The problem at this site is that one binding surface makes two different chemical demands. On one side is a helix whose exposed face is mostly polar: N17, D18, Q21, Q22, K25 and S28, with the hydrophobic V20 and V24 set among them. On the other is a strand, T35 to V39, which offers backbone to pair with and a mix of small, hydrophobic and acidic side chains. A binder has to satisfy both at once.

The target is a dodecin domain-containing protein; dodecins are small flavin-binding proteins. The binder is a nanobody, and we number both chains sequentially, so these are not standard antibody numbers.

Structures and outcomes alike are computed, not measured: we infer what each sequence change does from how a structure prediction model rates the interface. Whether any of these designs really binds is unknown.

Target sequence: MQIKVVELIGESNDNWNDAVQQAVKQASRTIPNITGVEVYNLTAGVSAGRLTEYKANVKIAYSDETSL

Starting nanobody: QVQLVESGGGSVQAGGSLRLSCAASGNTSSILFMGWFRQAPGKEREGVAALLPSFGNTYYADSVKGRFTVSLDNAKNTVYLQMNSLKPEDTALYYCAALLLSRVFFILDEDGYNYWGQGTQVTVSA

Backbone model:
């Protein structure tokens, strides 16, 4: 089994949980065998004293080799 | 502060179907993944299926693809596992689990899941 990694940025106006879910959803459109996620950066903008524009930088791990 | 309660287990003959339910309560908005795991006697607990609650994307172990379907009823905060074409090797104690945001996690690996139900038994006879 060969593990491969792709990097994505997920974005949300609501929270980091949703930002990560957006990234995984995006990856799932093209990668059928996603196995793991590393969340290596969580950022947000600040506007009028509030956190906005949540972003999650993730590495998506997947299996390149089909088991059977 | 998430509580999970499974139900729907039972006995069925090979080829039959069962639907498991997992009712979630507490701080459910913090859940990143809902997962189903199972443990057969003498074996390690293994991931079966998982669901991404915000979008409904699903993930399955190879051994159950095409036979099991995980789904979510948002109104009831309840995740289902529809199990069709059951085989004797599907006999196990089935657990519902919730994964909260963490730095590294694997979708079907129990180590990342923070909250667990009590388990519901599924027995499939030949």
């Amino acid at each position: 089994m060969q593990i491969k990694v792709v990097e994505l940025i997920g974005e949300s106006n609501d929270n980091w949980n949703d930002a990560v879910q957006q990234a995984v959803k995006q990856a799932s459109r093209t990668i059928p065998n996603i196995t793991g996620v590393e969340v290596y950066n969580l950022t947000a903008g600040v506007s009028a004293g509030r956190l906005t524009e949540y972003k999650a930088n993730v590495k998506i791990a997947y299996s390149d080799e089909t088991s059977l | 502060q998430v509580q999970l309660v499974e139900s729907g287990g039972g006995s069925v003959q090979a080829g039959g179907s069962l639907r498991l339910s997992c009712a979630a309560s507490g701080n459910t908005s913090s859940i990143l993944f809902m997962g189903w795991f199972r443990q057969a006697p003498g074996k390690e607990r293994e991931g079966v299926a998982a669901l991404l609650p915000s979008f409904g994307n699903t993930y399955y172990a190879d051994s159950v693809k095409g036979r099991f379907t995980v789904s979510l009823d948002n109104a009831k905060n309840t995740v289902y596992l529809q199990m069709n074409s059951l085989k004797p090797e599907d006999t196990a104690l089935y657990y519902c689990a919730a994964l909260l945001l963490s730095r590294v996690f694997f979708i079907l690996d129990e180590d990342g899941y923070n909250y667990w139900g009590q388990g519901t038994q599924v027995t499939v006879s030949a």

In the starting model, CDR1 and CDR2 lie on the helix, while CDR3 runs along the strand, pairing backbone to backbone at R103, F105 and I107. This is our first baseline.

## Variant 1: S30R + I31N + L101D

Two mutations are in CDR1 and one is in CDR3. S30 only grazes the target's N17, I31 hydrogen-bonds to N17 through its backbone, and L101 packs against V20.

It would seem that S30R + I31N + L101D leaves predicted affinity for the target lower. The baseline stays. The model no longer places the binder with confidence, so there are no new contacts to read. An acid facing hydrophobic V20 is one plausible culprit, but the three mutations come together and we can't separate them.

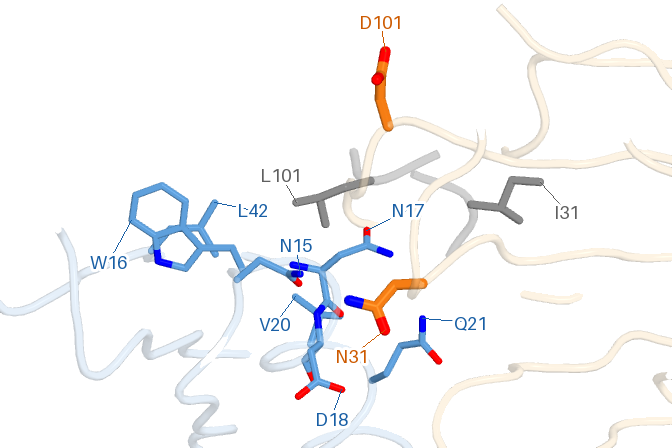
L101D and I31N near N17 and V20 of the target, laid onto the earlier pose, with old side chains gray, new ones orange and target residues blue. Only one of the repeated predictions is pictured each time, with dashes for its possible hydrogen bonds; the text goes by what most predictions agree on, which may be fewer bonds.

## Variant 2: L32I

L32 is in CDR1, packed against V20 and Q21 on the helix. The mutation swaps one hydrophobic side chain for another of the same size but different branching.

Against the target, the L32I variant is predicted to perform worse than the baseline, which we keep. The pose is again uncertain, so the contacts don't explain the result. Since size and polarity hardly change, side-chain shape is the likely suspect.

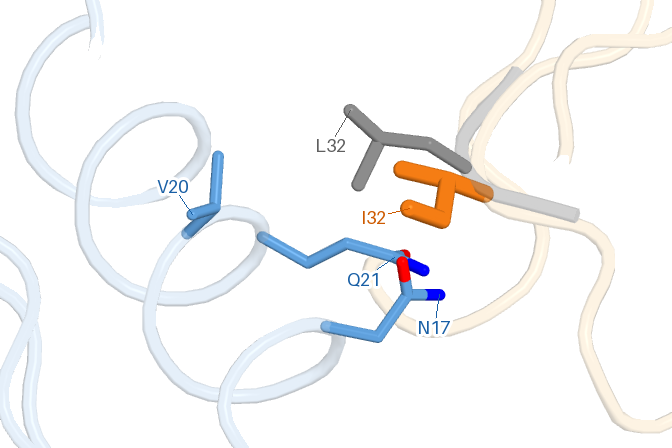
L32I beside N17, V20 and Q21 of the target, laid onto the earlier pose.

## Variant 3: P53T

P53 is in CDR2, where it just brushes the target's Q21. Threonine replaces its hydrocarbon ring with a small side chain carrying a hydroxyl.

After P53T, the binder is predicted to hold on to the target far more tightly than the baseline does, and this variant becomes the new baseline. T53 now hydrogen-bonds to Q21. The likely reason is that a polar side chain suits this polar neighbor better than proline does.

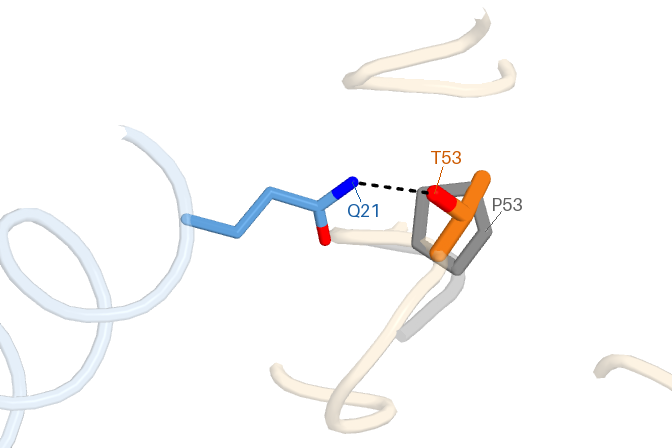
P53T in CDR2, facing Q21 of the target.

## Variant 4: L52N

Next door in CDR2, L52 packs across Q21, V24 and K25. Asparagine is shorter and polar.

Our model suggests that L52N strongly hinders recognition of the target. We keep the baseline. No reliable pose emerges, so we can't list what N52 touches. Presumably a polar amide is a poor substitute for leucine's hydrophobic packing, particularly next to V24.

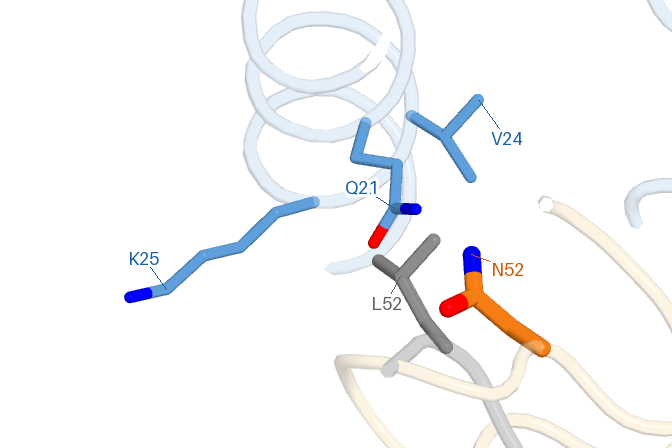
L52N near Q21, V24 and K25 of the target, in CDR2.

## Variant 5: N57H

N57, also in CDR2, makes only slight contact with K25 and S28. Histidine brings a larger, aromatic side chain.

It would seem that N57H leaves predicted affinity for the target lower, and the baseline stands. Yet H57 does gain something, packing against S28. The contacts therefore don't explain the loss, and it is a useful reminder that more local contact need not mean a better predicted interface.

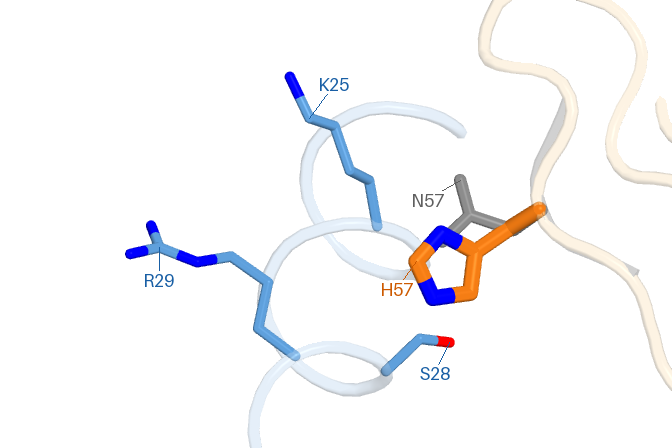
N57H near K25, S28 and R29 of the target.

## Variant 6: F106Y

Now to CDR3 and the strand. F106 lays its ring against T35 and G36. Tyrosine keeps the ring and adds a hydroxyl.

Against the target, the F106Y variant is predicted to perform far worse than the baseline, which remains in place. The model loses confidence in the pose, so we can't see where Y106 goes. The ring is still there, so the added polar group is the likely problem.

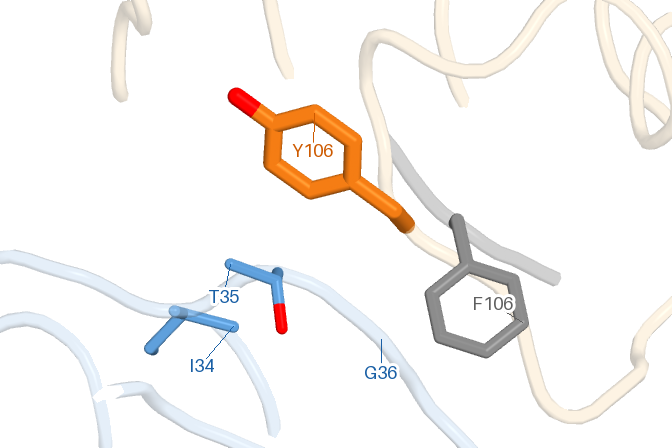
F106Y beside I34, T35 and G36 of the target, laid onto the earlier pose.

## Variant 7: F55Y

The same swap, this time in CDR2. F55 packs on Q21, Q22 and K25 of the helix.

After F55Y, the binder is predicted to hold on to the target more tightly than the baseline does, and we carry the mutation forward. Y55 keeps all that packing and adds hydrogen bonds to D18 and Q22. Elsewhere, the binder's K65 picks up a hydrogen bond to N33, while S54 gives up its packing on Q21. The likely gain is a hydroxyl placed among polar side chains.

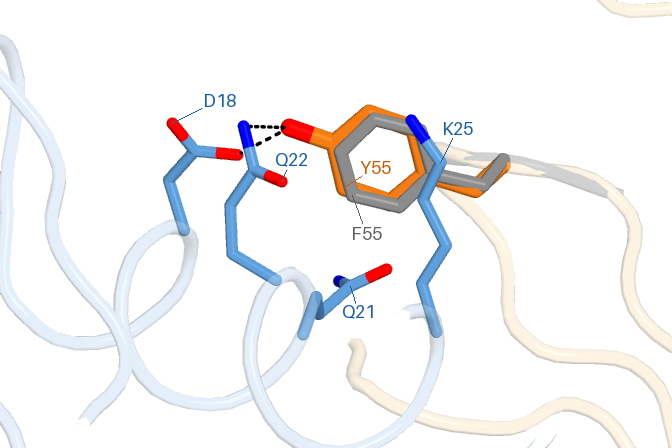
F55Y among D18, Q21, Q22 and K25 of the target.

## Variant 8: L32R

We return to CDR1, where L32 in the current baseline packs on N17 and Q21. Arginine is longer and positively charged.

Our model suggests that L32R strongly hinders recognition of the target. The baseline is unchanged. There is no trustworthy pose to inspect. A long charged side chain probably can't replace a compact hydrophobic one here, although L32I shows that being hydrophobic is not enough either.

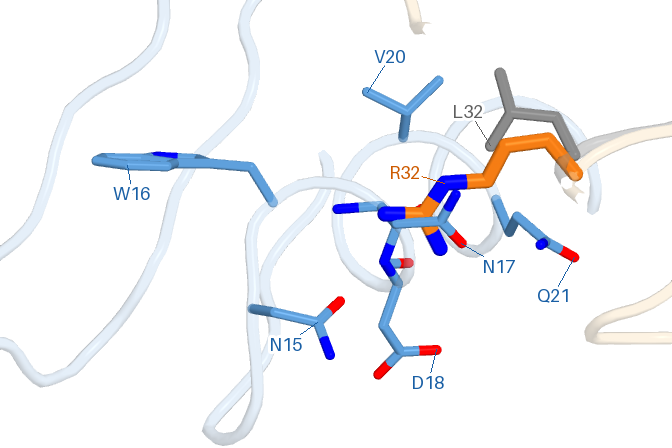
L32R near N17, V20 and Q21 of the target, laid onto the earlier pose.

## Variant 9: Y55D

Y55 hydrogen-bonds to D18 and Q22 and packs on Q21, Q22 and K25. Aspartate is small and negatively charged.

It would seem that Y55D leaves predicted affinity for the target much lower, so Y55 stays in the baseline. D55 keeps only its packing on K25. S54 now packs on Q21 and N57 hydrogen-bonds to S28, but K65 loses its bond to N33. The likely cost is the aromatic ring, whose broad contact an acid can't reproduce.

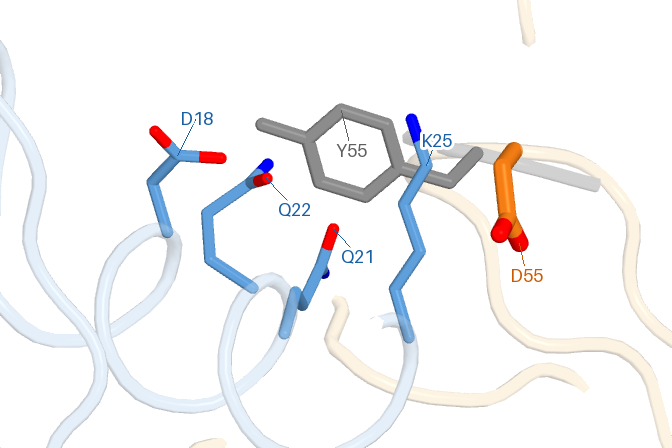
Y55D near D18, Q21, Q22 and K25 of the target.

## Variant 10: D109S

D109 is in CDR3 but has no steady contact with the target. Serine removes its negative charge.

Against the target, the D109S variant is predicted to perform on par with the baseline, which we keep. S109 touches nothing on the target either. At a distance, R103 gains a side-chain hydrogen bond to the backbone of V39, while K65 loses its bond to N33 and F106 its packing on T35. A small effect is what we might expect from a residue away from the interface.

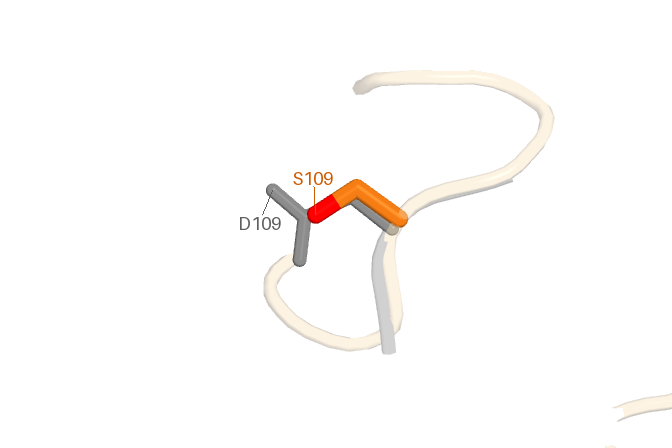
D109S in CDR3, with no target residue close enough to be drawn.

## Variant 11: L32H

L32 again, packed on N17 and Q21. Histidine is polar and aromatic.

After L32H, the binder is predicted to hold on to the target far more loosely than the baseline does. Nothing is carried forward. The pose is too uncertain to give contacts. Isoleucine, arginine and histidine have now all fallen short here, which suggests a need for leucine's particular combination of shape and hydrophobicity.

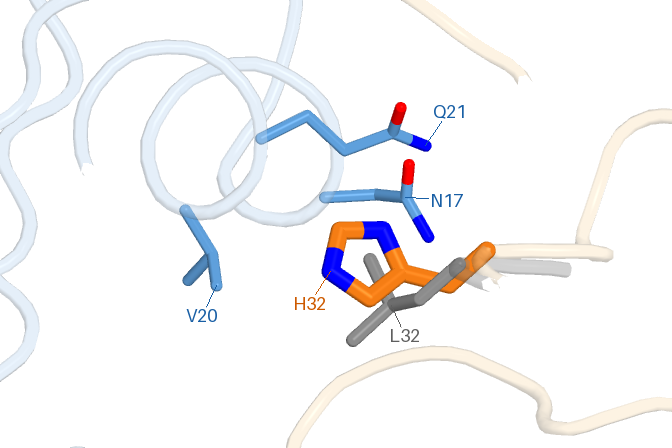
L32H near N17, V20 and Q21 of the target, laid onto the earlier pose.

## Variant 12: Y55T

Y55 still bonds to D18 and Q22 and packs on Q21, Q22 and K25. Threonine keeps a hydroxyl but drops the ring.

Our model suggests that Y55T strongly hinders recognition of the target. We keep the baseline. The model settles on no clear pose. As with Y55D, the missing aromatic ring is the likely reason, so a hydroxyl alone doesn't seem to be enough.

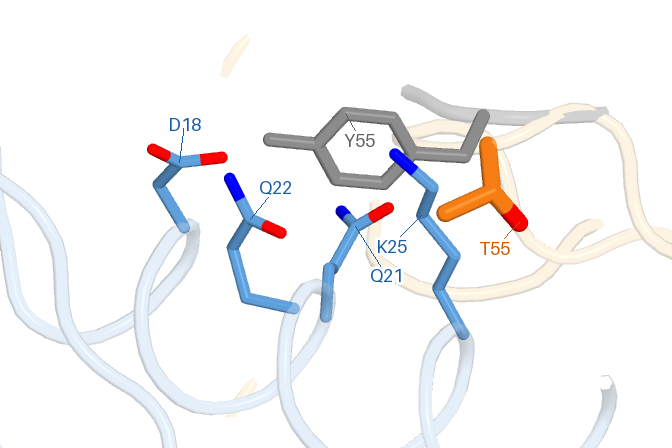
Y55T near D18, Q21, Q22 and K25 of the target, laid onto the earlier pose.

## Variant 13: F105D

F105, in CDR3, pairs its backbone with that of V37 and packs its side chain on the same residue. Aspartate puts a charge there.

It would seem that F105D leaves predicted affinity for the target far lower, and the baseline holds. The pose can't be trusted, so even the backbone pairing is in doubt. A charged group set against hydrophobic V37 is the likely trouble.

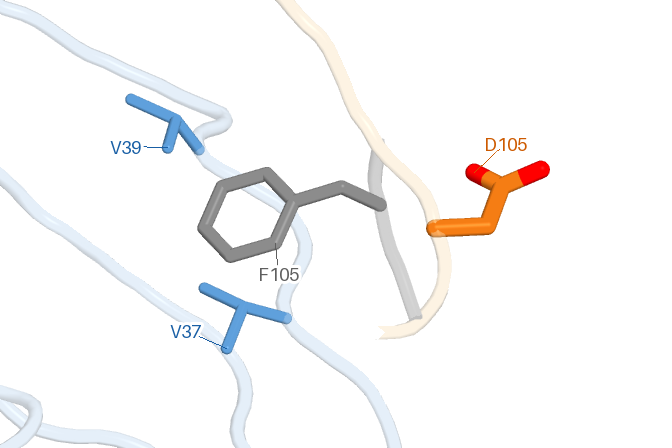
F105D beside V37 and V39 of the target, laid onto the earlier pose.

## Variant 14: T53H

T53, in CDR2, hydrogen-bonds to Q21. Histidine is also polar, but bulkier.

Against the target, the T53H variant is predicted to perform on par with the baseline, which we leave as it is. H53 merely skims Q21, and F106 loses its packing on T35. So the hydrogen bond from T53 may not be essential; a polar side chain of either kind seems acceptable here.

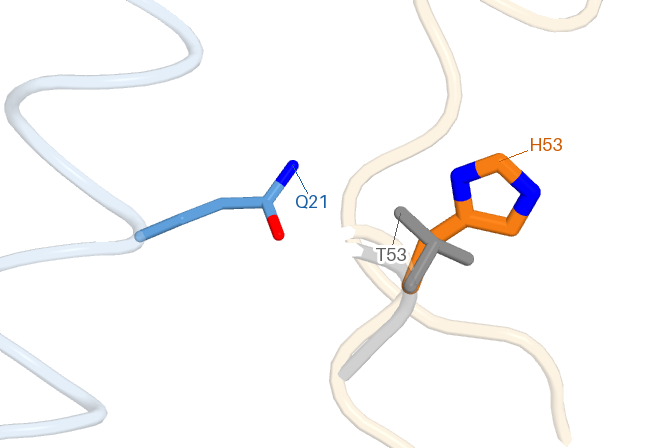
T53H facing Q21 of the target.

## Variant 15: N57G + Y59R + R103Y

In CDR2, N57 lightly touches K25 and S28, and Y59 hydrogen-bonds to S28. In CDR3, R103 forms a salt bridge with E38 and pairs its backbone with V39.

After N57G + Y59R + R103Y, the binder is predicted to hold on to the target far more loosely than the baseline does. The baseline stays, and no dependable pose is available. Losing the positive charge opposite E38 could contribute, but nothing here isolates one mutation from the others.

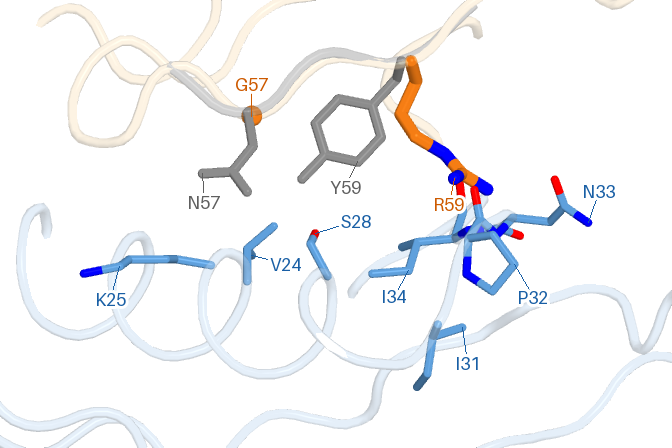
Y59R and N57G near K25, S28 and N33 of the target, laid onto the earlier pose.

## Variant 16: F33L

F33, in CDR1, has a glancing contact with V24. Leucine is smaller but still hydrophobic.

Our model suggests that F33L does not affect recognition of the target, and we keep the baseline. L33 has no steady contact. Around it, the bonds rearrange: L32 and T53 gain backbone hydrogen bonds to Q21 and S54 gains one to D18, while I31 loses its backbone bond to Q21, L32 its packing on N17, and Y55 its bond to Q22. F33 contributes little contact to begin with, which probably explains the tolerance.

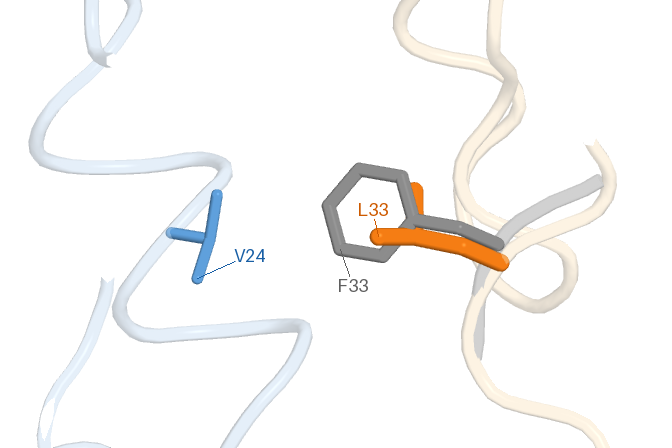
F33L near V24 of the target.

## Variant 17: F106P

F106 packs on T35 and G36. Proline is smaller and has no aromatic ring.

It would seem that F106P leaves predicted affinity for the target much lower, so F106 stays. P106 makes only faint contact with T35 and G36, and I107's new packing on T35 doesn't appear to compensate. The lost aromatic surface is the likely reason.

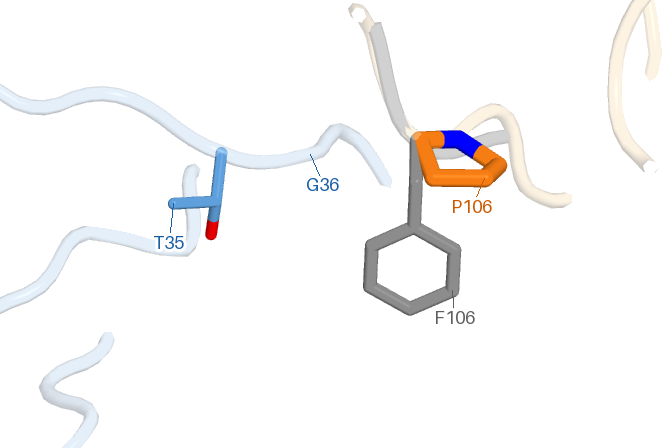
F106P beside T35 and G36 of the target.

## Variant 18: S54N + S102R + E110R

S54, in CDR2, hydrogen-bonds to Q21 through both backbone and side chain. In CDR3, S102 grazes V39 and E110 touches nothing on the target.

Against the target, the S54N + S102R + E110R variant is predicted to perform better than the baseline, and it becomes the new one. N54 keeps the backbone bond, packs on Q21 and adds a hydrogen bond to D18. I31 gains a backbone bond to N17, and Y55 packs on D18. Less helpfully, the binder's D62 sits near the like-charged E65. R102 and R110 add no clear contact. N54 offers the most visible explanation, but the credit can't be divided.

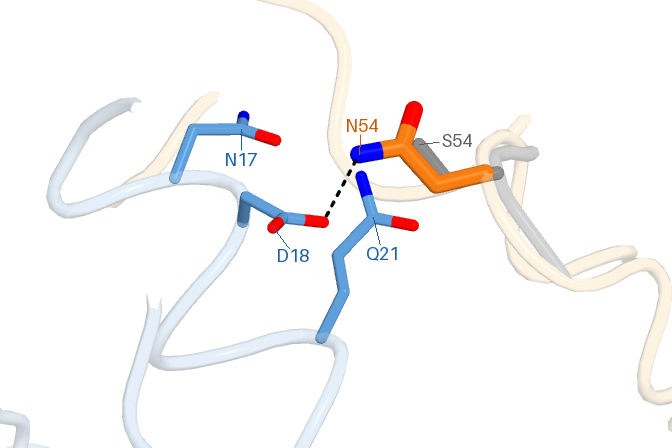
S54N near N17, D18 and Q21 of the target.

## Variant 19: N54D

N54 bonds to D18, bonds to Q21 through its backbone, and packs on Q21. Aspartate is almost the same size but negatively charged.

After N54D, the binder is predicted to hold on to the target far more loosely than the baseline does, so N54 stays. D54 keeps both contacts with Q21, but its bond to D18 gives way to two negative charges close together. Repulsion between them is the likely reason.

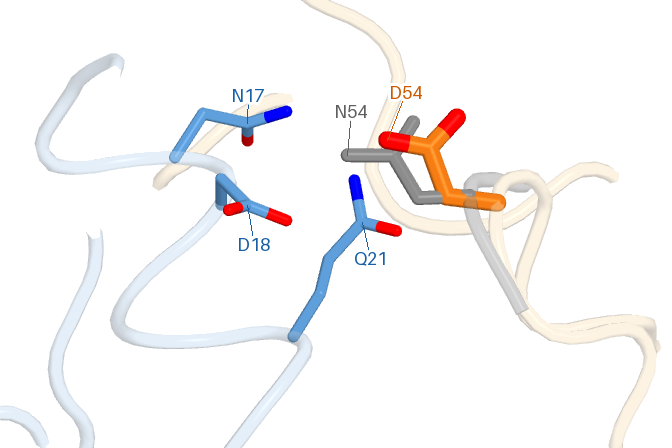
N54D near N17, D18 and Q21 of the target.

## The best design

The overall best is the variant with S54N + S102R + E110R, built on P53T and F55Y. It is predicted to be far better than the starting nanobody.

Best nanobody: QVQLVESGGGSVQAGGSLRLSCAASGNTSSILFMGWFRQAPGKEREGVAALLTNYGNTYYADSVKGRFTVSLDNAKNTVYLQMNSLKPEDTALYYCAALLLRRVFFILDRDGYNYWGQGTQVTVSA

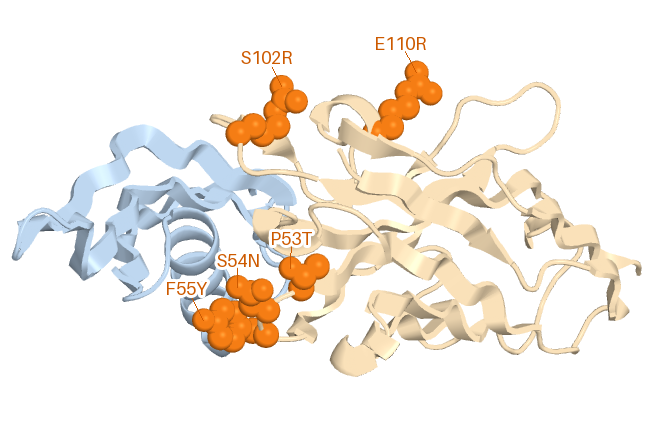
The whole complex, target pale blue and nanobody pale orange, with side chains that differ from the start as orange spheres.

## What this target wants from a binder

On the helix, the predictions favor a hydrophobic anchor bordered by polar groups. Position 32 wants leucine specifically; position 52 also favors leucine over asparagine. Position 55 wants an aromatic ring, preferably tyrosine, whose hydroxyl can join D18 and Q22. Position 53 accepts threonine or histidine, with proline the weaker choice. At 54, a neutral asparagine suits D18, though its own share of the improvement is unproven.

On the strand, the predictions favor phenylalanine at 106, against T35 and G36, over both tyrosine and proline. Position 105 should stay hydrophobic against V37, at least in preference to an acid. R103 looks valuable opposite E38, but it was only changed along with N57 and Y59, so that remains a suspicion. The same caution covers S30, I31 and L101.

Above all, avoid acids at 54, 55 and 105, and be wary of filling space at 57 just because there is room. Positions 33 and 109 seem more forgiving, judging by one mutation each. All of this is what the model favors; only an experiment can say whether the nanobody binds.